The binder, a nanobody, covers a mostly helical face of its target, a PapB/FocB family transcriptional regulator of fimbrial expression from Escherichia coli. The target chain modelled may be only one domain of that protein.

Target sequence: MDIQNRNKTYLNLLTSKHSMIYLSRGGVGHDHFWLLTELTSIRSEKMIRALYDYFVSGYLRSEICDMHGVSQSNLSLSIKKIQHTYKIVKALEHLN

Starting nanobody sequence: EVQLVESGGGLVQAGGSLRLSCVASGITLIAYLKAWYRQPPGNERDWVATIFRRLPFYADSVKGRFTVSRDNAKNTLYLQMNSLEPEDTATYYCWDLAARIWGQGTLVTVSS

This is the structural model for those sequences.
């Protein structure tokens, strides 16, 4: 196997492994959510409650926007911040 | 080294109230990552309440009846339990997520 084929195989494996690093709606435990949120710059109490309802309680984005009066765009941005933080934590775990 | 000591448990009639305390000693890295759990007889530990920064969060079974609070000057977490029911009978534990330690627990018995 030449160097180009090894690199392609390795990159495909990393891409597949990276795409599996994802937090499901309603699939996040309480302690996991607290630690992830602590690592972000998110300080809005309204948004923190909204994110809890998304990641821990499993409410839909539309339900959360109605319940908490947060915009769809701000909620989506904050969800991405939590997802990004999780991916960084998983990468750090891999390095020990 | 962090230690957690719960107190305030006891026997109380249904409809009554109790206030639990959890005093932390030692170095605490993140003061607001503490929570209350409870273990009913013959069952697993269940989450009850957490105060994250200044935000209280509650299990559905205790919303409106229990209030979690913190006194940073006394390094103490509180659980005010009102309208107690026999189903609230359990050993109540303080949990520090940062230190990953439990307290020894305090028994609450609610009689009908």
């Amino acid at each position: 196997m030449d160097i180009q084929n090894r690199n392609k195989t390795y990159l495909n494996l990393l891409t597949s492994k990276h795409s599996m690093i994802y937090l499901s709606r309603g699939g996040v435990g309480h302690d996991h959510f607290w630690l992830l949120t602590e690592l972000t710059s998110i300080r809005s109490e309204k948004m923190i409650r909204a994110l809890y309802d998304y990641f821990v309680s499993g409410y839909l984005r539309s339900e959360i926007c109605d319940m908490h009066g947060v915009s769809q765009s701000n909620l989506s941005l904050s969800i991405k911040k939590i997802q990004h933080t999780y991916k960084i934590v998983k990468a750090l775990e891999h390095l020990n | 080294e962090v230690q957690l000591v719960e107190s305030g448990g006891g026997l109380v009639q249904a409809g009554g109230s109790l206030r639990l305390s959890c005093v932390a000693s030692g170095i605490t890295l993140i003061a607001y990552l503490k929570a209350w759990y409870r273990q009913p007889p013959g069952n697993e530990r269940d989450w009850v309440a957490t105060i994250f920064r200044r935000l209280p969060f509650y299990a559905d079974s205790v919303k409106g009846r229990f209030t979690v609070s913190r006194d940073n000057a006394k390094n103490t977490l509180y659980l005010q339990m009102n309208s107690l029911e026999p189903e609230d009978t359990a050993t109540y534990y303080c949990w520090d997520l940062a230190a990953r330690i439990w307290g020894q627990g305090t028994l609450v018995t609610v009689s009908s």

Residues are numbered sequentially along each chain. The centre of the covered surface was greasy and aromatic: the target's Trp34, Leu35, Ile48 and Tyr52 lay there, with Thr37 close by. Charge surrounded it, with acidic Asp31, Glu38 and Glu45 and basic Arg43 and Arg49. Apart from Arg43, which sat in a loop, all of these were helical. The binder met this surface mainly through its second complementarity-determining region (CDR2), assisted by CDR1, CDR3 and a few framework residues. The structures were computed, and every effect on binding reported here likewise came from a structure prediction model, not from an experiment.

Each round tested one or two replacements on the best design so far, called the baseline.

## Round 1: positions 50 and 57

Owing to threonine 50 to tyrosine and phenylalanine 57 to methionine, the complex was predicted to weaken greatly, and the baseline stood. Both residues belonged to the binder's CDR2. Thr50 had touched the target's Trp34, while Phe57 had covered Trp34, Arg49 and Tyr52. The model could not settle on a placement for the double variant, so its new contacts could not be read. Nor could the loss be divided between the two replacements.

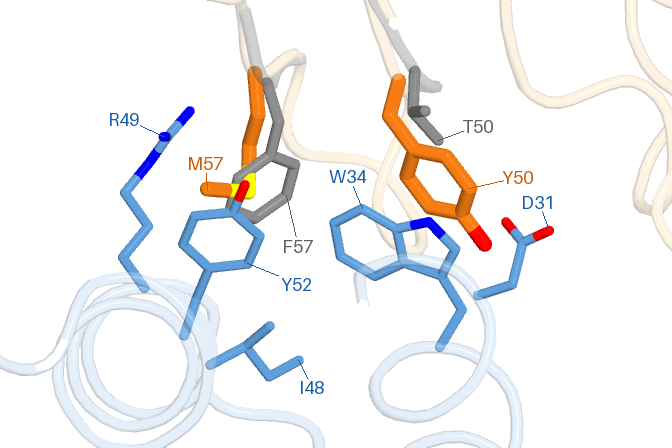
Threonine 50 to tyrosine and phenylalanine 57 to methionine, laid onto the earlier design's pose, with the old side chains gray, the new ones orange and target residues, including Trp34, Arg49 and Tyr52, blue. The close-ups each come from a single predicted structure, whose polar contacts are dashed; the discussion ignores those that don't recur across predictions.

## Round 2: positions 33 and 52

The pairing of leucine 33 to phenylalanine with phenylalanine 52 to tryptophan was a predicted loss for binding, and the baseline was kept. In CDR1, Leu33 had only grazed the target; Phe33 lay against Trp34, Leu35 and Glu38. In CDR2, Trp52 kept the old contacts with Trp34, Thr37 and Ile48, and added Arg43 and a hydrogen bond to Glu38. Elsewhere, however, the binder's Arg54 lost its salt bridge with the target's Glu45, and Tyr32 its hydrogen bond to Glu38. The larger rings may have displaced these polar contacts, though the pair was never separated.

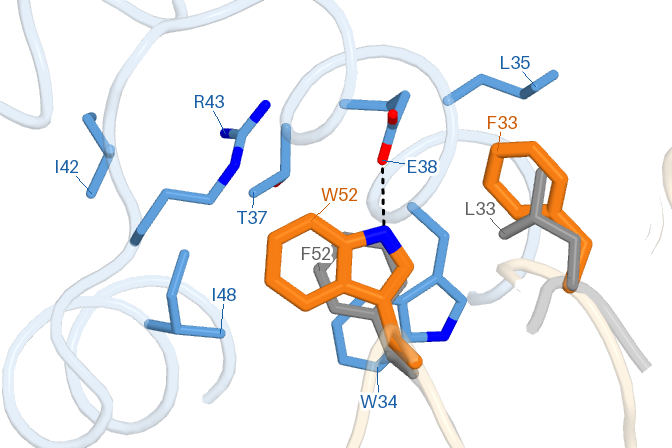
Leucine 33 to phenylalanine and phenylalanine 52 to tryptophan, near the target's Trp34, Thr37, Glu38 and Arg43.

## Round 3: position 50

Threonine 50 to asparagine was flagged by the model as a possible affinity gain, and Asn50 entered the baseline. This CDR2 residue rested against the target's Trp34 both before and after, and no other contact changed. Asparagine is small like threonine but carries a more polar amide, which may have suited the edge of the tryptophan better. The contacts themselves did not show why.

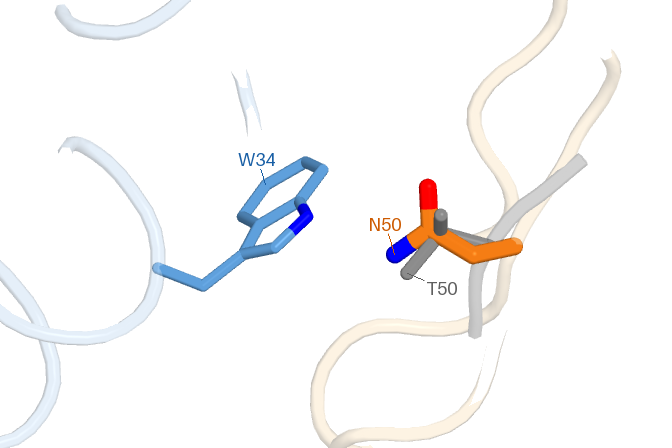
Threonine 50 to asparagine, beside the target's Trp34.

## Round 4: position 52

In comparison to the baseline, the binder carrying phenylalanine 52 to leucine showed a large predicted loss of affinity for the target, and Phe52 stayed. The phenylalanine had lain in CDR2 against the target's Trp34, Thr37 and Ile48. Leucine still reached Trp34 and Thr37 and touched Glu38, but it lost Ile48. The salt bridge from the binder's Arg54 to Glu45 disappeared too, as did Phe57's contact with Trp34. Leucine is greasy but has no aromatic ring, and that probably left the centre of the interface less well filled.

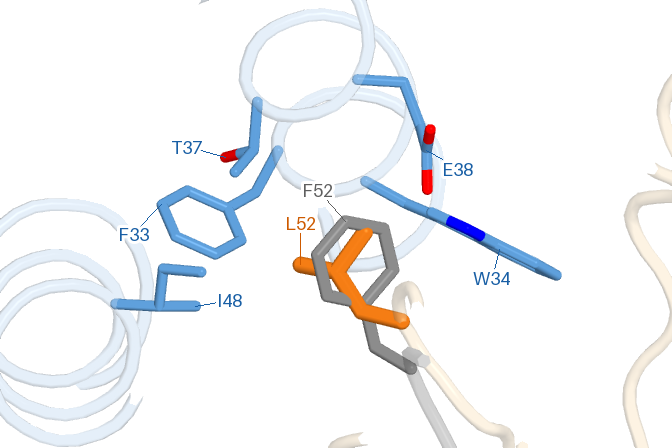
Phenylalanine 52 to leucine, with the target's Trp34, Thr37, Glu38 and Ile48.

## Round 5: position 53

Owing to arginine 53 to tyrosine, the complex was predicted to weaken greatly, so the arginine was retained. From CDR2, Arg53 had formed a salt bridge with the target's Glu38 and a hydrogen bond to the backbone of Ile42, while lying against Arg43 despite the like charge. Tyr53 kept only the contact with Arg43. The salt bridge between the binder's Arg54 and Glu45 was lost as well. Tyrosine carries no positive charge to answer Glu38, which is the likeliest reason for the drop.

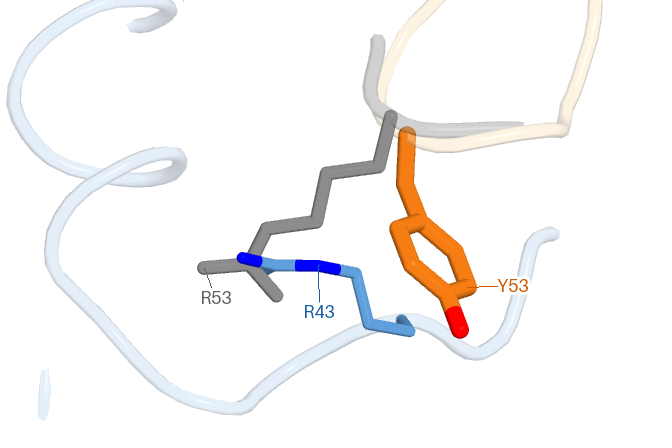
Arginine 53 to tyrosine, with the old binder laid onto the new pose, near the target's Arg43.

## Round 6: position 52

Phenylalanine 52 to tyrosine was a predicted gain for binding, and Tyr52 joined the baseline. The new CDR2 side chain held the same ground against the target's Trp34, Thr37 and Ile48. It also made hydrogen bonds to Glu38, both to its side chain and to its backbone. The replacement kept the ring and added a hydroxyl, and this polar group beside an acidic residue plausibly accounts for the improvement.

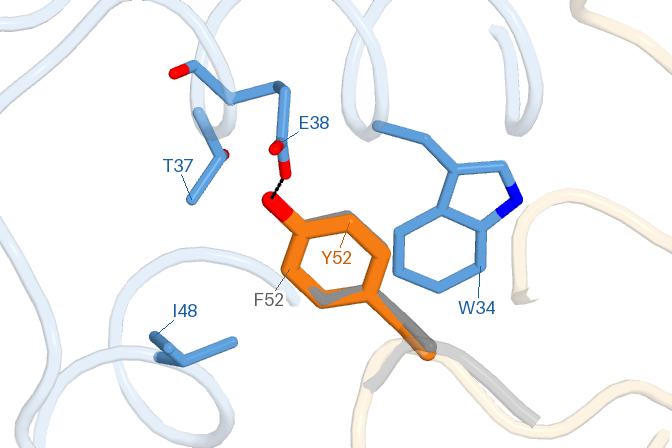
Phenylalanine 52 to tyrosine, with the target's Trp34, Thr37, Glu38 and Ile48.

## Round 7: position 97

Leucine 97 to isoleucine was flagged as a possible no-op for affinity: the model placed it about level with the baseline, which kept its leucine. In CDR3, both side chains lay against the target's Asp31, Trp34 and Leu35. The two are equally greasy and alike in size, so a similar result is unsurprising. A new hydrogen bond from the binder's framework Tyr37 to Asp31 brought no visible predicted benefit.

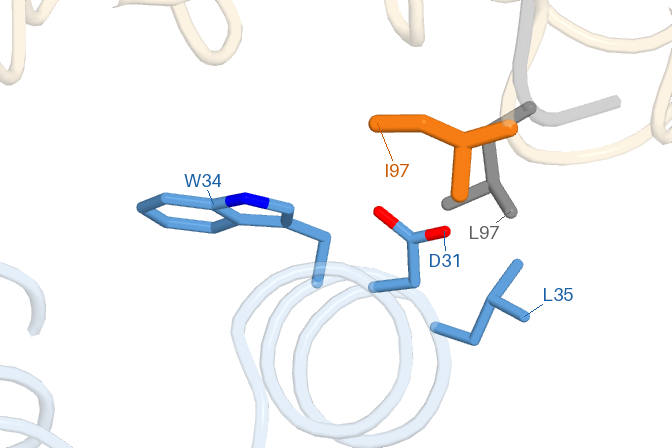
Leucine 97 to isoleucine, against the target's Asp31, Trp34 and Leu35.

## Round 8: positions 32 and 97

In comparison to the baseline, the binder carrying tyrosine 32 to phenylalanine and leucine 97 to valine showed a predicted gain in affinity for the target, and both replacements were carried forward. In CDR1, Phe32 still lay against Glu38 but gave up the tyrosine's hydrogen bond to it. In CDR3, the shorter Val97 kept Asp31 and Leu35 but let go of Trp34. Meanwhile, the binder's Leu33 settled on Trp34, Tyr37 bonded to Asp31, and Tyr52 came against Glu38. These shifts may have repaid what was lost, but neither replacement can be credited alone.

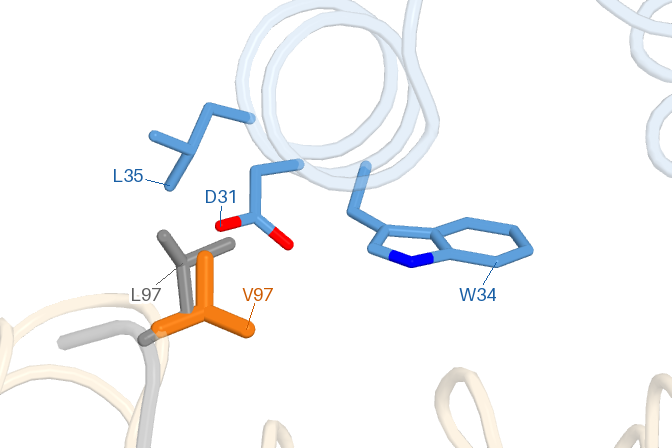
Leucine 97 to valine, near the target's Asp31, Trp34 and Leu35.

## Round 9: position 52

Owing to tyrosine 52 to serine, the complex was predicted to weaken greatly, and Tyr52 remained. In the baseline this CDR2 side chain covered the target's Trp34, Thr37, Glu38 and Ile48, and hydrogen-bonded to Glu38. Ser52 merely brushed Trp34 and Glu38, and both hydrogen bonds were gone. Serine has a hydroxyl but no ring and little bulk, so it probably could not span the same surface.

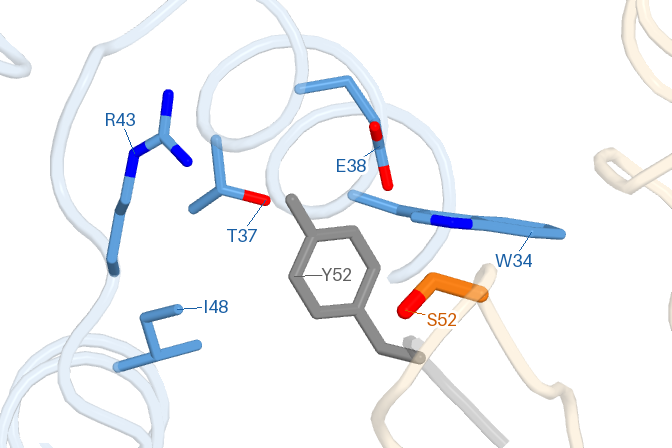
Tyrosine 52 to serine, with the target's Trp34, Thr37, Glu38 and Ile48.

## Round 10: position 54

Arginine 54 to glycine was a predicted loss for binding, and the arginine was kept. In CDR2, Arg54 had formed a salt bridge with the target's Glu45. Gly54 had no lasting contact with the target, and nothing else at the interface changed. The missing positive charge opposite Glu45 is the plain inference.

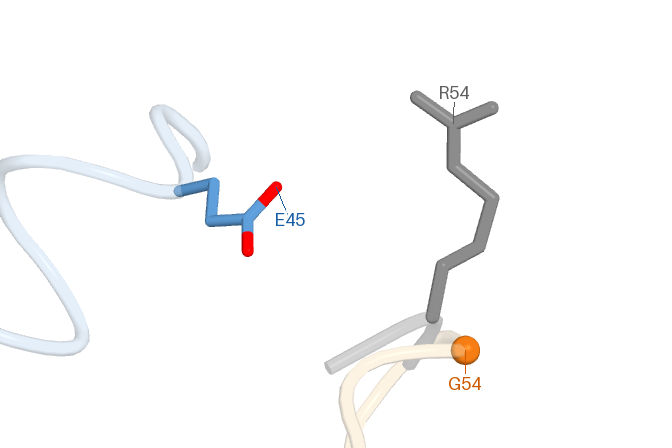
Arginine 54 to glycine, facing the target's Glu45.

## Round 11: position 50

Asparagine 50 to glycine was flagged as a possible affinity loss, a large one, and Asn50 stayed in place. The asparagine had rested on the target's Trp34 from CDR2, whereas glycine, having no side chain, hardly reached it. The binder's Trp47 moved onto Trp34 and Leu33 onto Leu35, but Tyr37 lost its hydrogen bond to Asp31. These new contacts evidently did not compensate in the prediction for the space left at position 50.

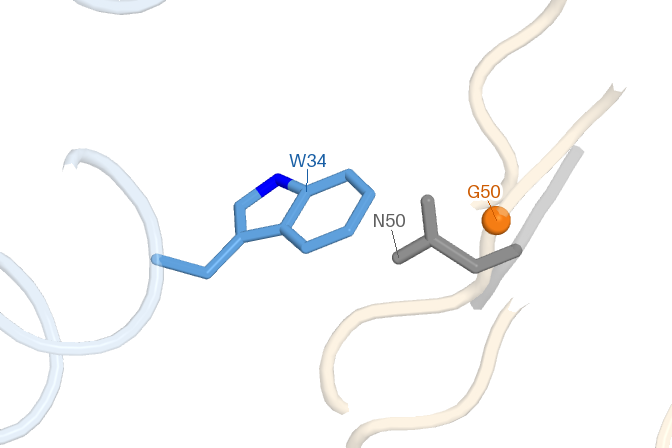
Asparagine 50 to glycine, beside the target's Trp34.

## Round 12: position 57

In comparison to the baseline, the binder carrying phenylalanine 57 to tyrosine showed a large predicted loss of affinity for the target, and Phe57 was retained. The CDR2 phenylalanine had covered the target's Trp34, Arg49 and Tyr52; tyrosine kept the two aromatic neighbours but lost Arg49. The hydrogen bond from the backbone of the binder's Pro56 to Arg49 also vanished, as did Tyr37's bond to Asp31. The added hydroxyl may have been unwelcome in this largely greasy contact, even though the same group had accompanied a gain at position 52.

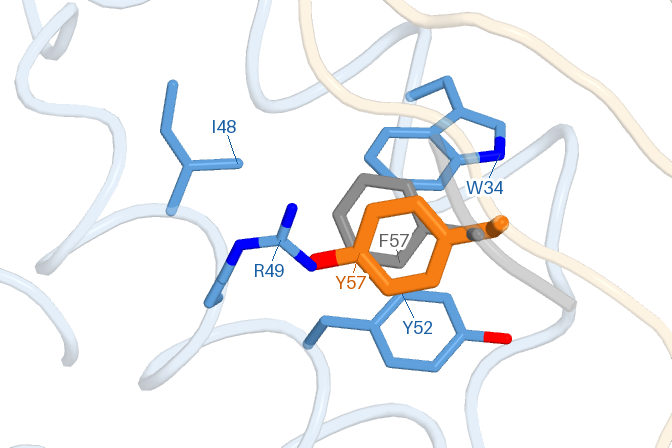
Phenylalanine 57 to tyrosine, near the target's Trp34, Arg49 and Tyr52.

## Round 13: position 57

Owing to phenylalanine 57 to methionine, this time alone, the complex was predicted to weaken greatly, and the baseline was unchanged. Met57 still touched the target's Trp34, Arg49 and Tyr52. Two hydrogen bonds elsewhere were lost, from the binder's Tyr37 to Asp31 and from Tyr52 to the backbone of Glu38. Methionine is greasy and flexible but not aromatic, and the missing ring may have mattered between two aromatic target residues.

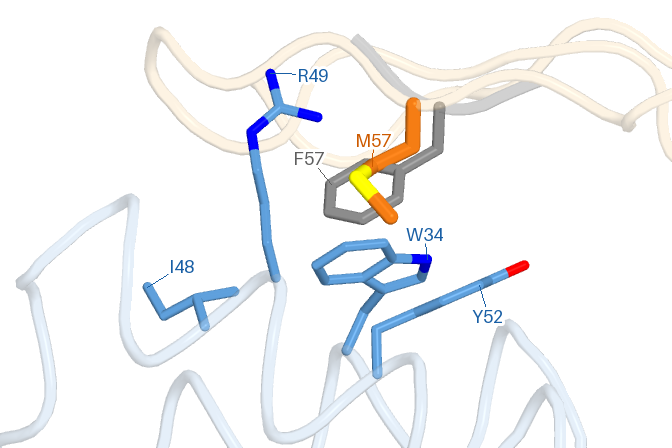
Phenylalanine 57 to methionine, with the target's Trp34, Arg49 and Tyr52.

## Round 14: positions 30 and 55

Isoleucine 30 to leucine together with leucine 55 to threonine was a large predicted loss for binding, and neither was adopted. In CDR1, residue 30 stayed at the margin, grazing the target's Leu35 and Glu38 in either form. In CDR2, Leu55 had lain against Glu45 and Ile48, but Thr55 touched only Arg49. Threonine's smaller, more polar side chain probably suited the greasy Ile48 less well, although the pair was not tested apart.

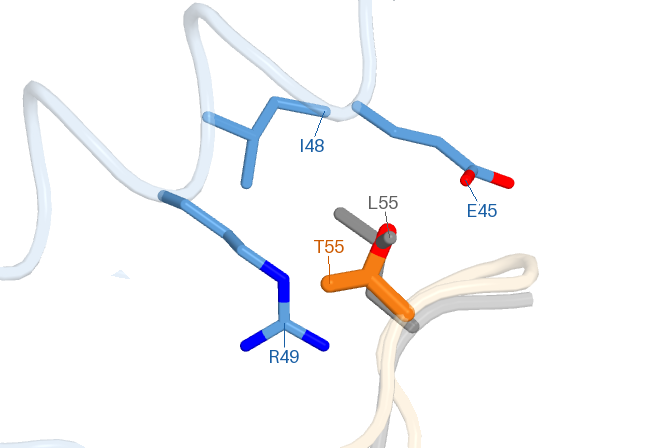
Leucine 55 to threonine, near the target's Glu45, Ile48 and Arg49.

## Round 15: positions 32 and 57

Phenylalanine 32 to lysine with phenylalanine 57 to tryptophan was flagged as a possible affinity loss, again large, and the baseline stood. Lys32, in CDR1, looked well placed: its backbone bonded to the target's Glu38, and its side chain to the backbones of Glu38 and Thr40. In CDR2, Trp57 kept every earlier contact and added His30. Only the Pro56 backbone bond to Arg49 was lost. The contacts therefore did not explain so large a drop, and the two replacements could not be judged separately.

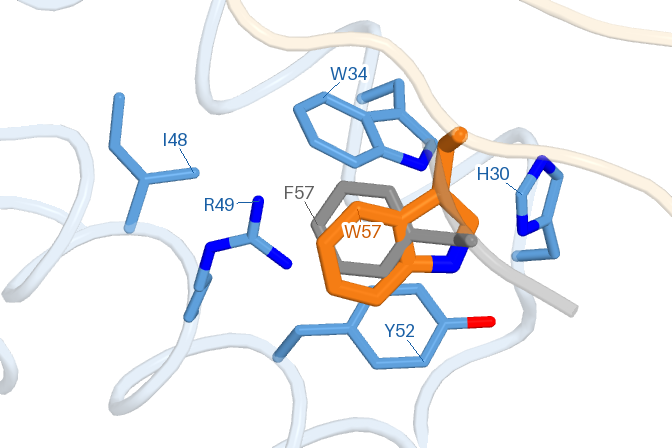
Phenylalanine 57 to tryptophan, near the target's His30, Trp34, Arg49 and Tyr52.

## Round 16: positions 32 and 55

In comparison to the baseline, the binder carrying phenylalanine 32 to arginine and leucine 55 to isoleucine showed a predicted loss of affinity for the target, and both original residues were kept. Arg32 found no stable partner, whereas Phe32 had lain against Glu38. Ile55 held Glu45 and Ile48 and gained Arg49. The binder's Tyr37 lost its bond to Asp31, and Tyr52 its packing against Glu38. The lost contact at position 32 may have contributed, but the pair leaves this open.

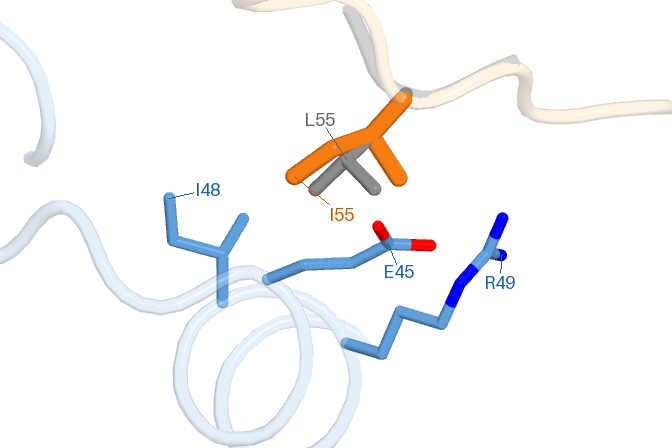
Leucine 55 to isoleucine, with the target's Glu45, Ile48 and Arg49.

## Round 17: position 56

Owing to proline 56 to aspartate, the complex was predicted to weaken, and the proline remained. In CDR2, the backbone at this position bonded to the target's Arg49 before and after, and Asp56 added a salt bridge to the same arginine. The one recorded loss was Tyr37's hydrogen bond to Asp31. On contacts alone the variant looked at least as good, so its decline went unexplained.

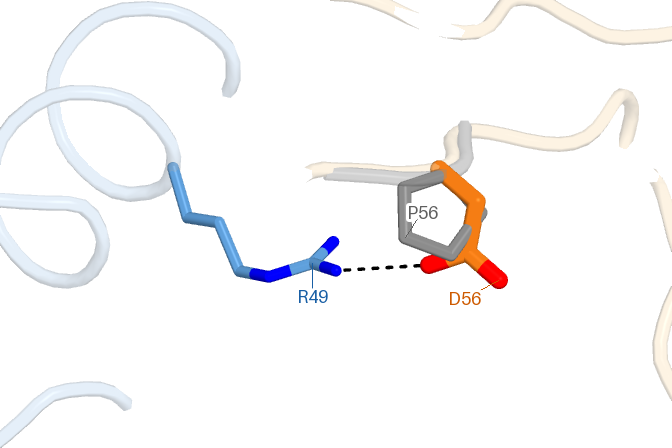
Proline 56 to aspartate, facing the target's Arg49.

## Round 18: position 50

Asparagine 50 to glutamine was a large predicted loss for binding, and Asn50 stayed. Gln50 remained against the target's Trp34 and even gained a hydrogen bond to it. Away from the site, the binder's Tyr37 lost its bond to Asp31 and Tyr52 its packing against Glu38. Glutamine has the same amide as asparagine on a longer chain, so the extra length may have disturbed the neighbouring contacts.

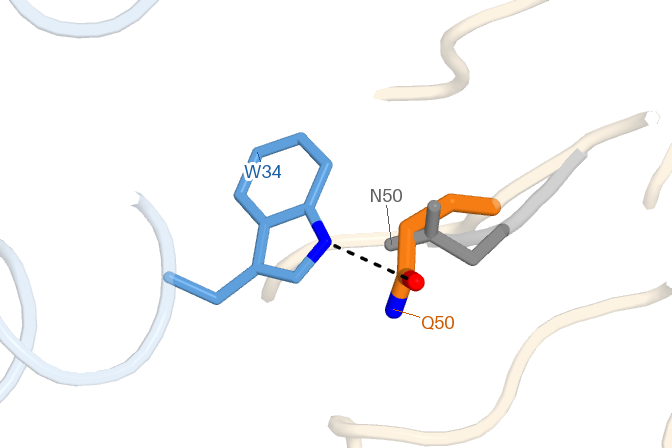
Asparagine 50 to glutamine, beside the target's Trp34.

## The final design

The best design overall was the baseline set in round 8, carrying Phe32, Asn50, Tyr52 and Val97. Its predicted improvement over the starting nanobody was large, and the model was confident of its interface.

Final nanobody sequence: EVQLVESGGGLVQAGGSLRLSCVASGITLIAFLKAWYRQPPGNERDWVANIYRRLPFYADSVKGRFTVSRDNAKNTLYLQMNSLEPEDTATYYCWDVAARIWGQGTLVTVSS

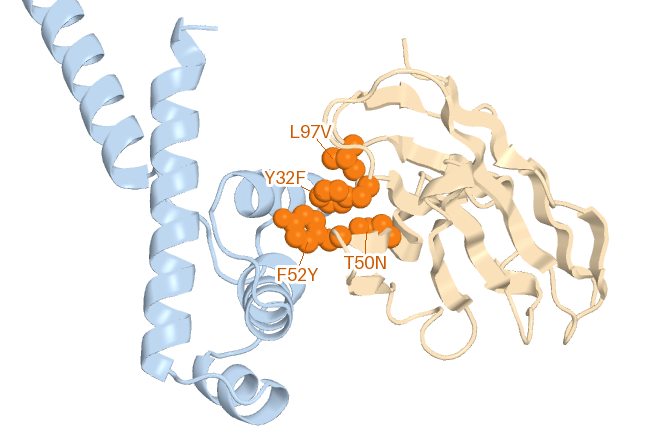
The whole final complex, with the target pale blue, the binder pale orange and the side chains that differ from the start shown as orange spheres.

## What this target wants from a binder

The predictions favored a CDR2 that set aromatic side chains on the target's greasy centre and positive charges against its acidic rim. Position 52 wanted a ring with a hydroxyl: tyrosine improved on phenylalanine, while leucine and serine were poor. Position 57 wanted phenylalanine itself. Tyrosine and methionine each weakened the predicted complex, and tryptophan fared badly in a pair.

Position 50 favored a small polar residue, asparagine, over threonine, glycine or the longer glutamine. Arginines at 53 and 54 answered the target's Glu38 and Glu45, and replacing either was costly. Proline served best at 56, for reasons the contacts did not reveal. Leucine was the safest choice at 55, though its alternatives were tried only in pairs.

Position 97 tolerated different greasy side chains: isoleucine matched leucine, and valine belonged to a successful pair. Phenylalanine at 32 came from that same pair, and the basic residues tried there appeared only in losing combinations, so the advice for this position is tentative.

What the predictions warned against was shrinking the central side chains, removing the arginines, or trusting an added contact by itself. Several variants gained a hydrogen bond or a salt bridge and were still predicted to bind less well.